# Side-chain edits in a minibinder for a Thermoproteaceae molybdopterin-binding domain protein

The surface covered by this binder combined strands, a little helix and several loops. It offered exposed phenylalanines, a valine and a leucine, interspersed with lysines, arginines, a histidine and a glutamate. It belonged to a Thermoproteaceae protein annotated as containing the second molybdopterin-binding domain of aldehyde oxidase/xanthine dehydrogenase.

Target sequence, possibly one domain of the full protein: MHGSSHGVKVLLPVGFDYVVNALRNYKHASNVYFTVLGTSPRVAVFIGGKFFVRTLGFITVVTVVIDNGSYTEVKIVTHTNEFAFRGGDFGASKSYAFGVLKAITKGLGVSPSNVLSIDYMDSSKSTLLG

The binder was an 80-residue miniprotein that met this surface with three helices.

Starting design: LEEEIVGLLDEADRLFDMVADTDSPAEAIRLLDIIERLLDRLERAMKQYYHQRGNEEMYQTQKRKINVGRRLAAQMRAAQ

The two are predicted to dock like this:
């Protein structure tokens, strides 16, 4: 079995509150959990999901937003245990993670650069997202 | 047959995204009608595929998952 998780990390030159607002309005996640921790730096956590026919199941997405002042750090992790036709997720976890990123960047009018993208099924890369 | 199943899986996901993105109830209903026909086609194709291989158990597993998609489509229709 392959393709069960994907991670994306990016640093965005926009304010934390703008990123949080974009994620709260994102139509392709249930957002069953949302919180902003009053830590220093501030951290927002989103947990949601979306049904994918490719997996004939739900893919869970966790998005972590970190307020670094002059930039905002975003980590997006998608995961599924669902395997449909012929096994695997047909790249759905990766596509969903990049879909969340695109919703943030398009909604805020910014171009992402230096995007870190990792496949968690590759154990040599499992800690690279932080 | 295999290529047909892969194509139906991809097209159904694309249409579900379009339903979520549209602000038009009439367009959403039209898209949901298409989705329901695609899910019917997908179920028939998977039935043929797994029955040719004598694998009734996997067909029933996929059918249950397709029915989750039908319930989602029904929920989206009711919300219009």
């Amino acid at each position: 079995m392959h393709g069960s998780s994907h991670g994306v990390k990016v640093l965005l030159p926009v304010g934390f509150d703008y990123v949080v607002n974009a994620l709260r309005n994102y139509k392709h996640a249930s957002n069953v959990y949302f919180t902003v921790l009053g830590t220093s730096p501030r951290v927002a956590v989103f947990i949601g999901g979306k049904f994918f026919v490719r997996t004939l199941g739900f893919i869970t997405v966790v998005t972590v937003v970190i307020d670094n002042g002059s930039y905002t750090e975003v980590k997006i992790v998608t995961h599924t245990n669902e395997f449909a036709f012929r096994g695997g997720d047909f790249g759905a976890s990766k596509s969903y993670a990049f879909g969340v990123l695109k919703a943030i960047t398009k909604g805020l009018g910014v171009s992402p650069s230096n995007v870190l993208s990792i496949d968690y099924m590759d154990s040599s890369k499992s800690t690279l997202l932080g | 047959l295999e290529e047909e199943i892969v194509g139906l899986l991809d097209e159904a996901d694309r249409l579900f995204d379009m339903v979520a993105d549209t602000d038009s109830p009439a367009e959403a209903i039209r898209l949901l009608d298409i989705i329901e026909r695609l899910l019917d086609r997908l179920e028939r194709a998977m039935k043929q595929y797994y029955h040719q291989r004598g694998n009734e158990e996997m067909y029933q597993t996929q059918k249950r998952k397709i029915n989750v998609g039908r319930r989602l489509a029904a929920q989206m229709r009711a919300a219009q």

All the structures, contacts and effects on binding described here were computed by a structure prediction model, and none was measured in a laboratory. Each mutant was made from, and compared with, the current lead, meaning the best design up to that point. At first that was the starting design.

Mutant 1. Y49->F removed the hydroxyl from a tyrosine on binder helix 2 that rested against F85 in a target loop. The mutant was about as good a predicted binder as the current lead, which stayed in place. Phenylalanine met F85 too, suggesting that the hydroxyl added little.

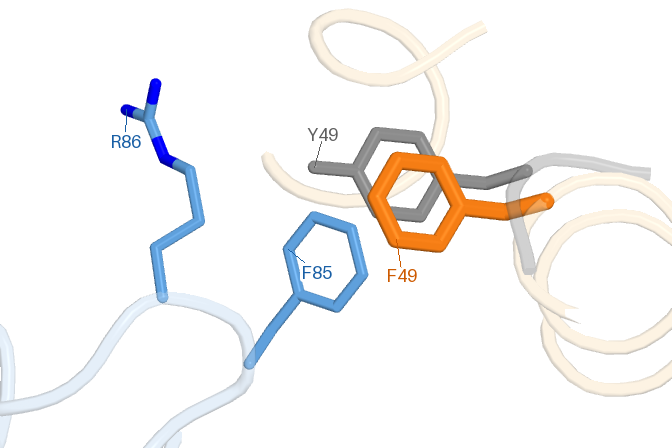
Y49->F beside target F85 and R86, with the old side chain in gray, the new one in orange and target residues in blue. Throughout, dashed lines are the polar contacts of just the one model drawn; the text goes by what most predictions agree on, which may be fewer bonds.

Mutant 2. D13->M replaced an aspartate on helix 1 that lay against target F52, V53 and R54, hydrogen-bonded to the backbone of V53 and R54, and formed a salt bridge with R54. The result was a far poorer predicted binder and was dropped. The model could not place it on the target reliably, so its contacts were unknown. Methionine has no carboxylate to accept those hydrogen bonds or pair with arginine, which probably explained the loss.

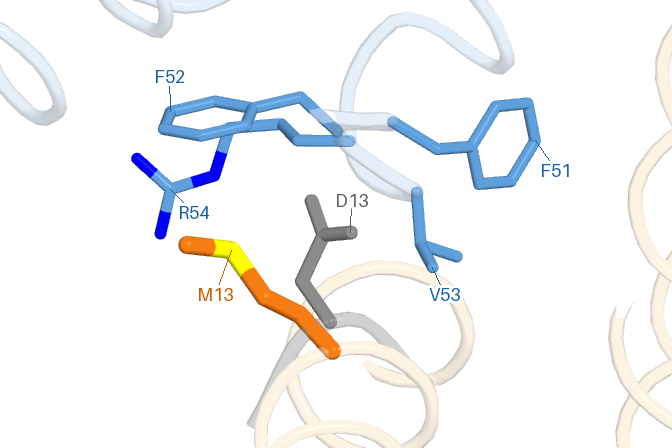
D13->M with target F51, F52, V53 and R54.

Mutant 3. D13->Y put an aromatic ring in place of the same aspartate, with its bonds to target V53 and R54. This made a poorer predicted binder, and D13 stayed. Again no trustworthy binding arrangement emerged. Tyrosine can form hydrogen bonds, but it is bulky and neutral, and the site seemed to suit a short, negatively charged group.

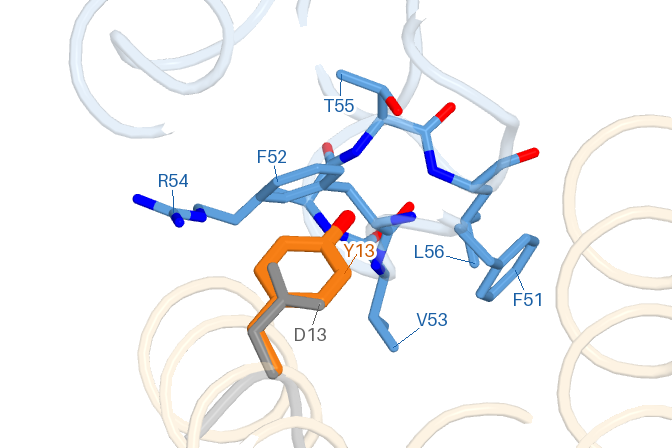
D13->Y laid onto the earlier design's pose, with target residues F51 through L56.

Mutant 4. Y49->V exchanged the helix 2 ring that touched target F85 for a small branched side chain. Predicted binding was essentially unchanged, and the edit was not kept. Valine still reached F85, although binder V6 lost its own contact with that residue. A ring at position 49 appeared to be optional.

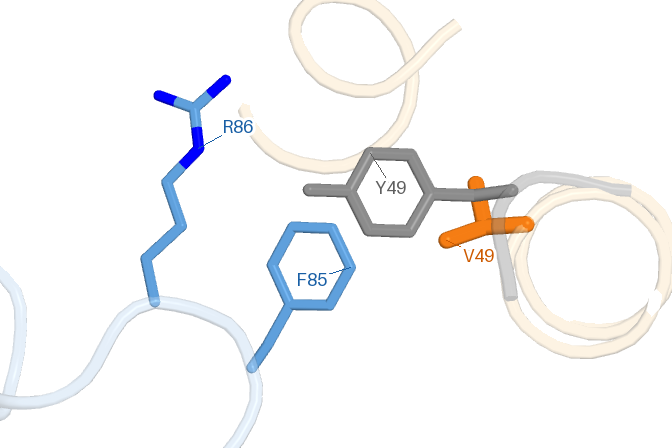
Y49->V near target F85 and R86.

Mutant 5. V6->I added a carbon to a helix 1 valine that leaned on target F85. The mutant was neither a better nor a poorer predicted binder, so the current lead remained. Isoleucine touched target F90 as well as F85, but the extra hydrophobic contact brought no clear benefit.

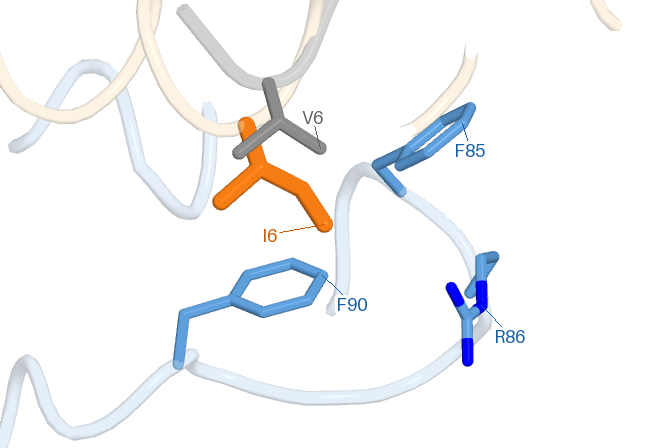
V6->I with target F85, R86 and F90.

Mutant 6. Y50->M altered a helix 2 tyrosine that only grazed target F85. As a predicted binder it was level with the current lead, and it was set aside. Methionine settled against F85, as did binder Q62, while binder V6 lost touch with it. The gains and the loss around that ring may have offset each other.

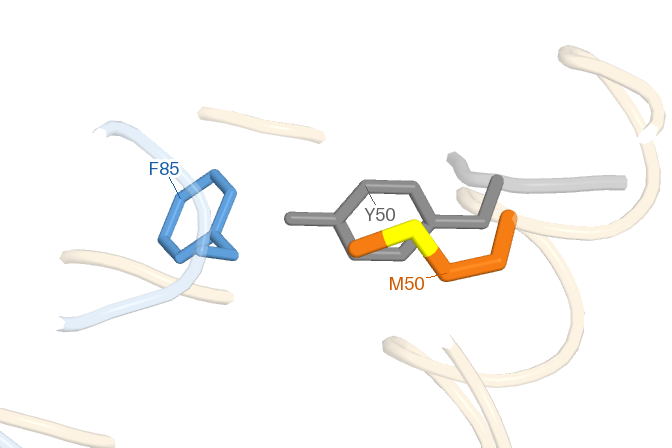
Y50->M next to target F85.

Mutant 7. Y49->Q placed a polar amide where tyrosine had lain against target F85. The outcome was a comparable predicted binder, with no change of lead. Glutamine only brushed F85, which suggested that close contact from this position was dispensable.

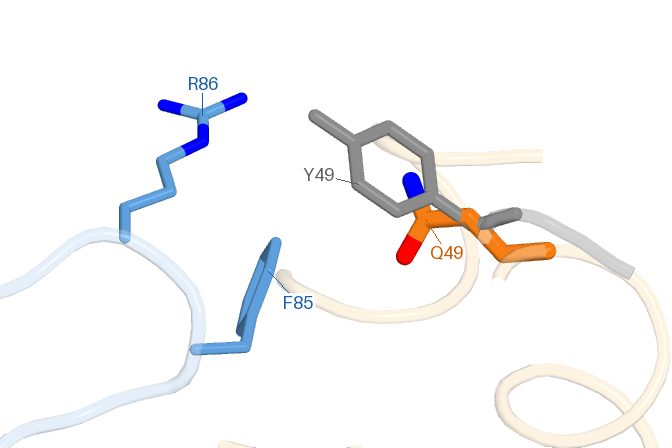
Y49->Q alongside target F85 and R86.

Mutant 8. Y49->E introduced a negative charge at the same contact with target F85. Predicted binding held about steady, and tyrosine was retained. Glutamate lay against F85, while binder V6 lost its contact there. Target R86 was nearby, but the new acid formed no salt bridge with it.

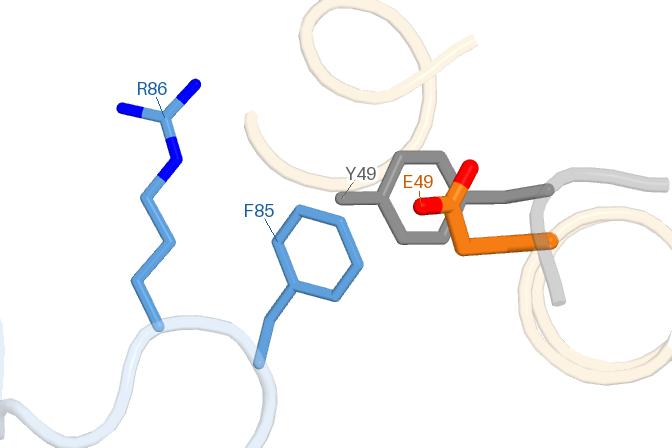
Y49->E with target F85 and R86.

Mutant 9. Y50->I swapped the tyrosine at the edge of target F85 for a branched hydrocarbon. This gave a predicted binder much like the current lead, and it went no further. Isoleucine made no consistent contact with the target, and binder V6 again came away from F85. In this background, position 50 apparently did not need to touch the target.

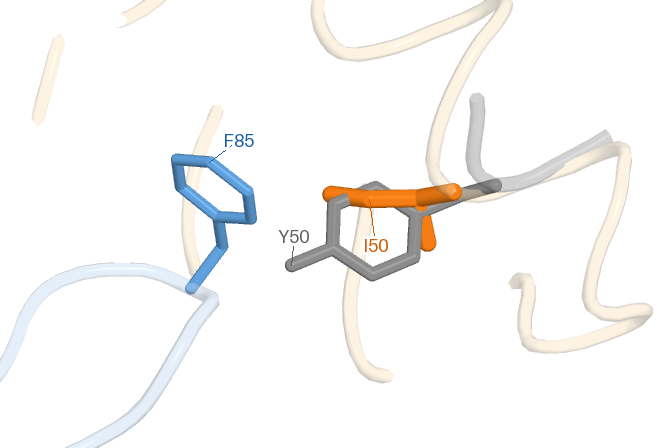
Y50->I and target F85.

Mutant 10. A20->I enlarged an alanine near the end of helix 1 that scarcely reached target loop residues K27 and H28. The mutant was a better predicted binder and became the current lead. Isoleucine fitted against both residues, probably filling space beside the histidine ring and the hydrocarbon stem of the lysine. Binder E2 gave up its close packing with target R86, evidently at an affordable cost.

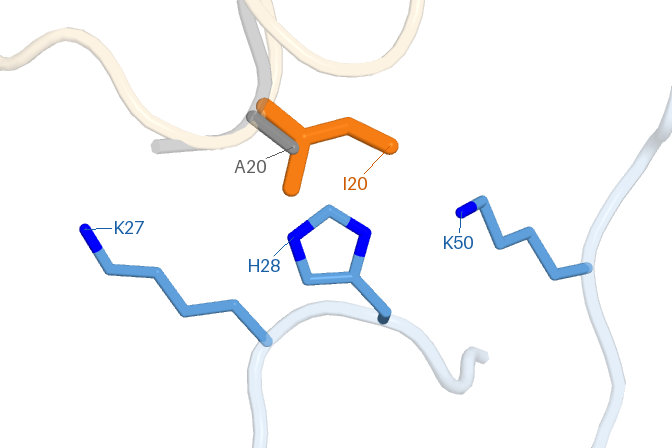
A20->I with target K27, H28 and K50.

Mutant 11. L72->V shortened a helix 3 leucine that sat against F51 on a target strand. A better predicted binder resulted, and V72 joined I20 in the current lead. Valine kept the F51 contact and also met target F58, so its compact shape may have suited these rings better. Elsewhere, binder E2 regained its packing with target R86 and binder M46 lost contact with target L56, hinting at a small shift in how the binder sat.

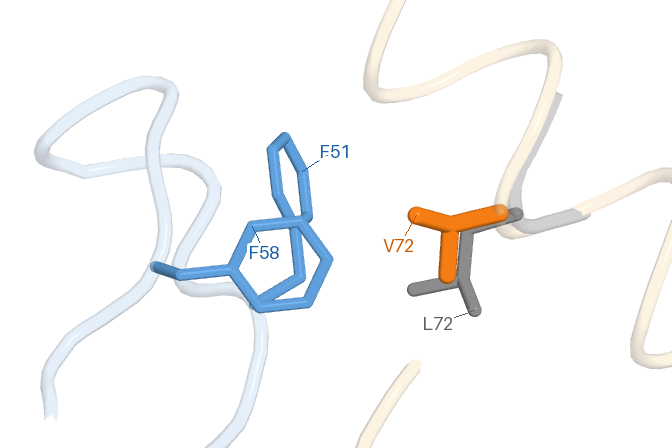
L72->V beside target F51 and F58.

Mutant 12. Q62->K put a longer, positively charged side chain in place of a helix 3 glutamine that lightly touched target L56. This was a better predicted binder, and K62 was carried forward with I20 and V72. The lysine hydrogen-bonded to the backbone of target F83 and A84, probably securing that loop through its carbonyl oxygens. Binder V6, L9 and M46 gained contacts with target F90, A84 and L56, respectively. Binder E2 and D13 lost packing against their partner arginines but kept their salt bridges.

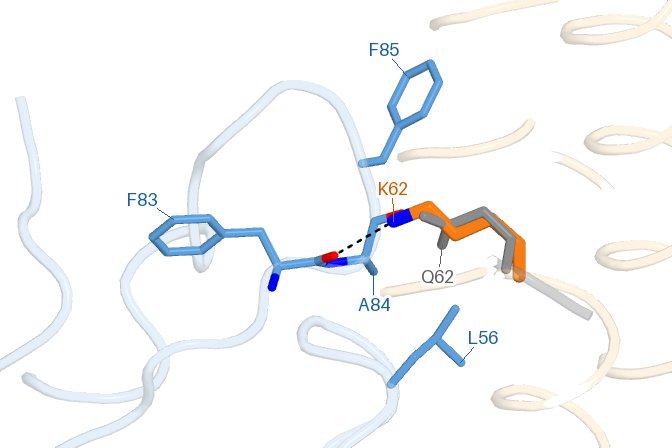
Q62->K with target L56, F83, A84 and F85.

Mutant 13. K65->F replaced a helix 3 lysine that ran along target L56 and formed a salt bridge with target E82. The mutant was a far poorer predicted binder than the current lead and was discarded. Phenylalanine touched both L56 and E82, but it presented a nonpolar ring to the acid, and the missing charge pair was the likely cost. Binder I66 also lost L56. New contacts from binder K62 to L56 and from binder D13 to target R54 did not compensate.

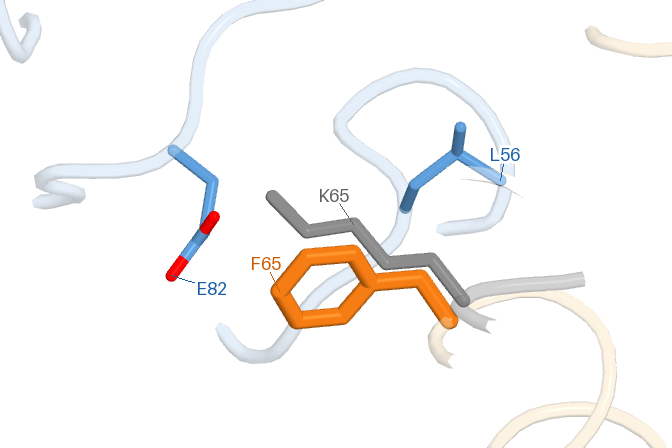
K65->F next to target L56 and E82.

Mutant 14. I20->K put a positive charge on helix 1, where isoleucine by now lay against target K27, H28 and K50. That produced a poorer predicted binder, so I20 stayed. Lysine kept only the H28 contact, plausibly because the target's lysines repelled it. Farther away, binder L9 lost target A84 and F90, and binder K62 lost its hydrogen bond to target F83.

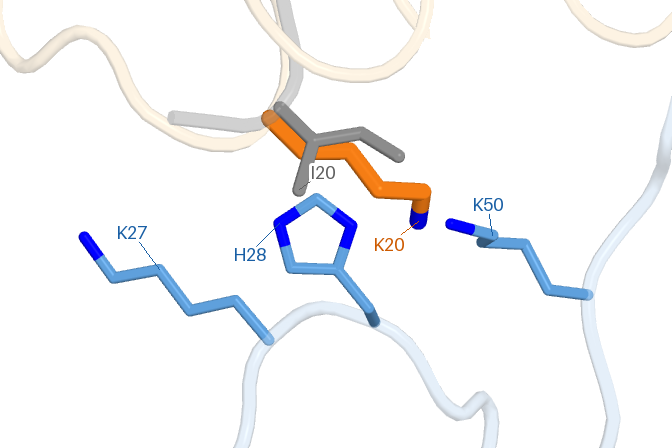
I20->K with target K27, H28 and K50.

Mutant 15. E2->K reversed the charge of a glutamate at the start of helix 1 that touched target F85 and formed a salt bridge with target R86. Against the current lead it was a poorer predicted binder, and it was not kept. Lysine lay against both F85 and R86, but like charges now faced each other, which probably accounted for the decline. Binder V6 traded target F90 for R86, and binder L9 lost target A84 and F90.

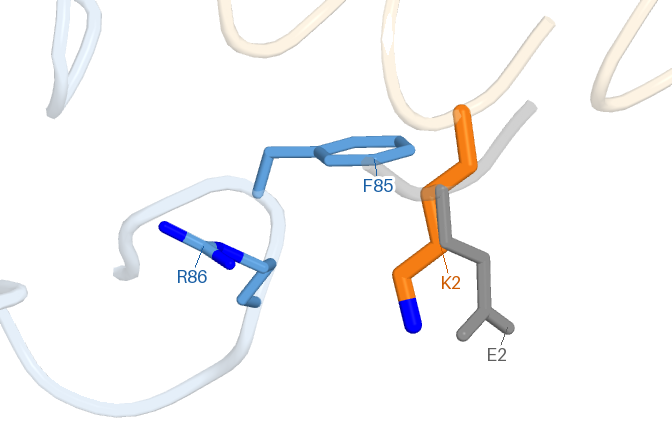
E2->K beside target F85 and R86.

Mutant 16. K65->I substituted a branched hydrocarbon for the lysine that spanned target L56 and E82. It yielded a far poorer predicted binder, and lysine remained. Isoleucine still touched L56 but offered E82 nothing. Binder M46 and I66 lost L56 and binder L9 lost target A84, while binder K62 gained L56 and binder E2 gained packing with target R86. Both replacements at position 65 had kept their own L56 contact and lost the salt bridge, pointing to the charge as the likely requirement, though disturbed packing nearby may have contributed.

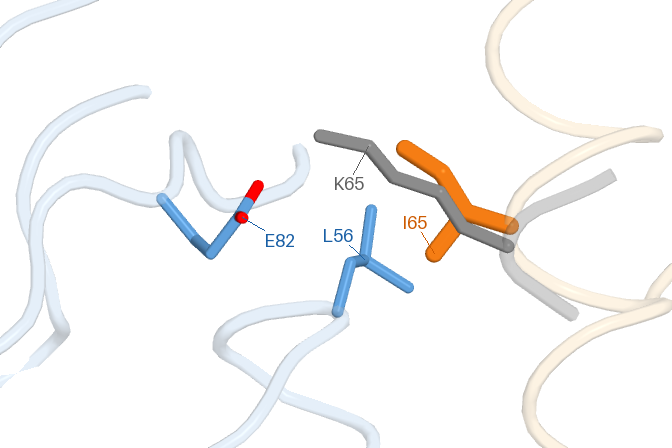
K65->I with target L56 and E82.

Mutant 17. F16->Y added a hydroxyl to a helix 1 phenylalanine that rested on target V53. The mutant and the current lead were similar predicted binders, so F16 stayed. Tyrosine held on to V53 and also reached target F51. There seemed to be room for the hydroxyl, but little to gain from it.

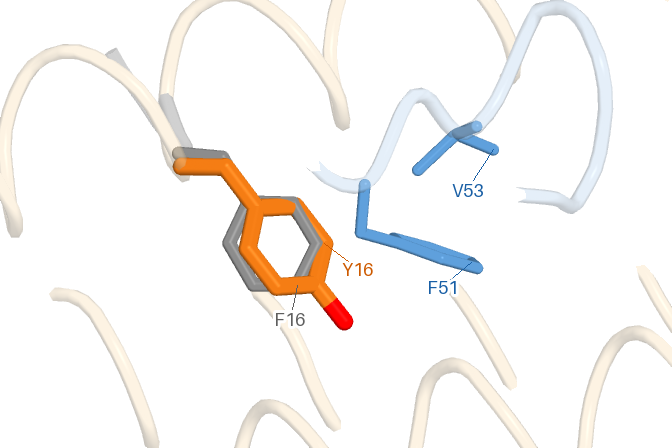
F16->Y near target F51 and V53.

Mutant 18. Y50->Q put an amide in place of the helix 2 tyrosine, which in the current lead skimmed target A84 and F85. The result was a poorer predicted binder and was set aside. Glutamine only brushed F85. Binder V6 lost F85 and binder L9 lost target A84 and F90, while binder E2 gained packing with target R86. The V6 contact had also vanished, without penalty, with methionine or isoleucine here, so the L9 losses were a likelier cause. A polar residue may have supported the neighboring packing less well, although those earlier edits were made in a different background.

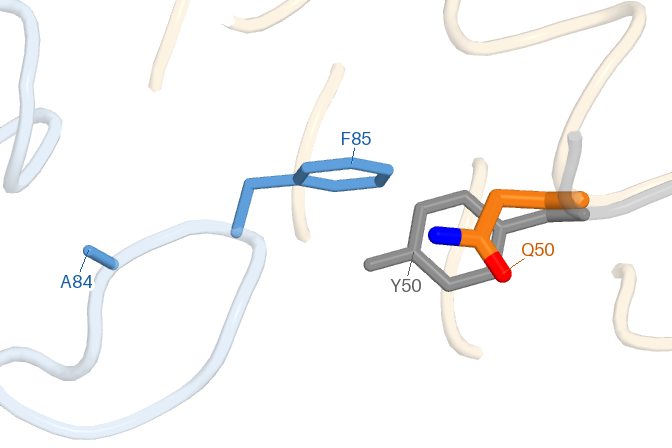
Y50->Q with target A84 and F85.

The best design overall was mutant 12, which carried A20->I, L72->V and Q62->K. It was a far better predicted binder than the starting design, and its interface was modelled with confidence.

Final design: LEEEIVGLLDEADRLFDMVIDTDSPAEAIRLLDIIERLLDRLERAMKQYYHQRGNEEMYQTKKRKINVGRRVAAQMRAAQ

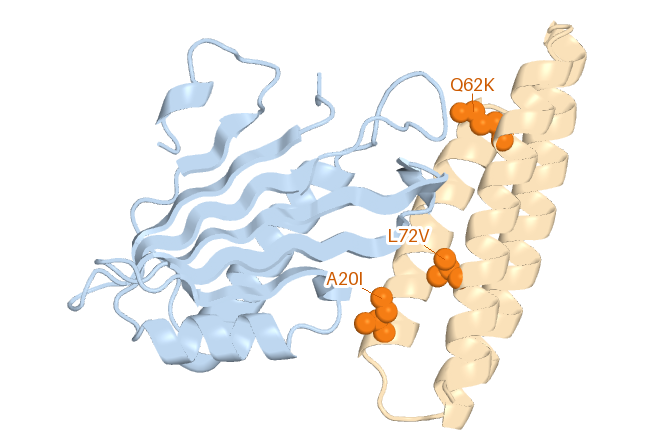
The whole final complex, with the target in pale blue, the binder in pale orange and the side chains from A20->I, Q62->K and L72->V as orange spheres.

For this target, the predictions favored well-placed charges around a hydrophobic contact surface. The most sensitive binder positions tested were 13, where aspartate engaged the backbone of target V53 and R54 and the charge of R54, and 65, where lysine paired with target E82. They also favored glutamate at binder position 2, opposite target R86, and lysine at 62, within reach of the backbone of target F83 and A84.

Among nonpolar residues, fit seemed to matter more than size. The predictions preferred isoleucine to alanine at binder position 20, against target K27, H28 and K50, but valine to leucine at 72, against target F51. The valine's contact with target F58 did not persist in the final design. Binder L9 also touched a broad stretch of the target, though it was never edited. Position 49 tolerated every replacement tried, and conservative edits at 6 and 16 added contacts without improving predicted binding.

The changes to avoid, by these predictions, were neutral replacements for binder D13 or K65, a positive charge at 2 or 20 facing the target's basic residues, and, at least in the final background, glutamine at 50.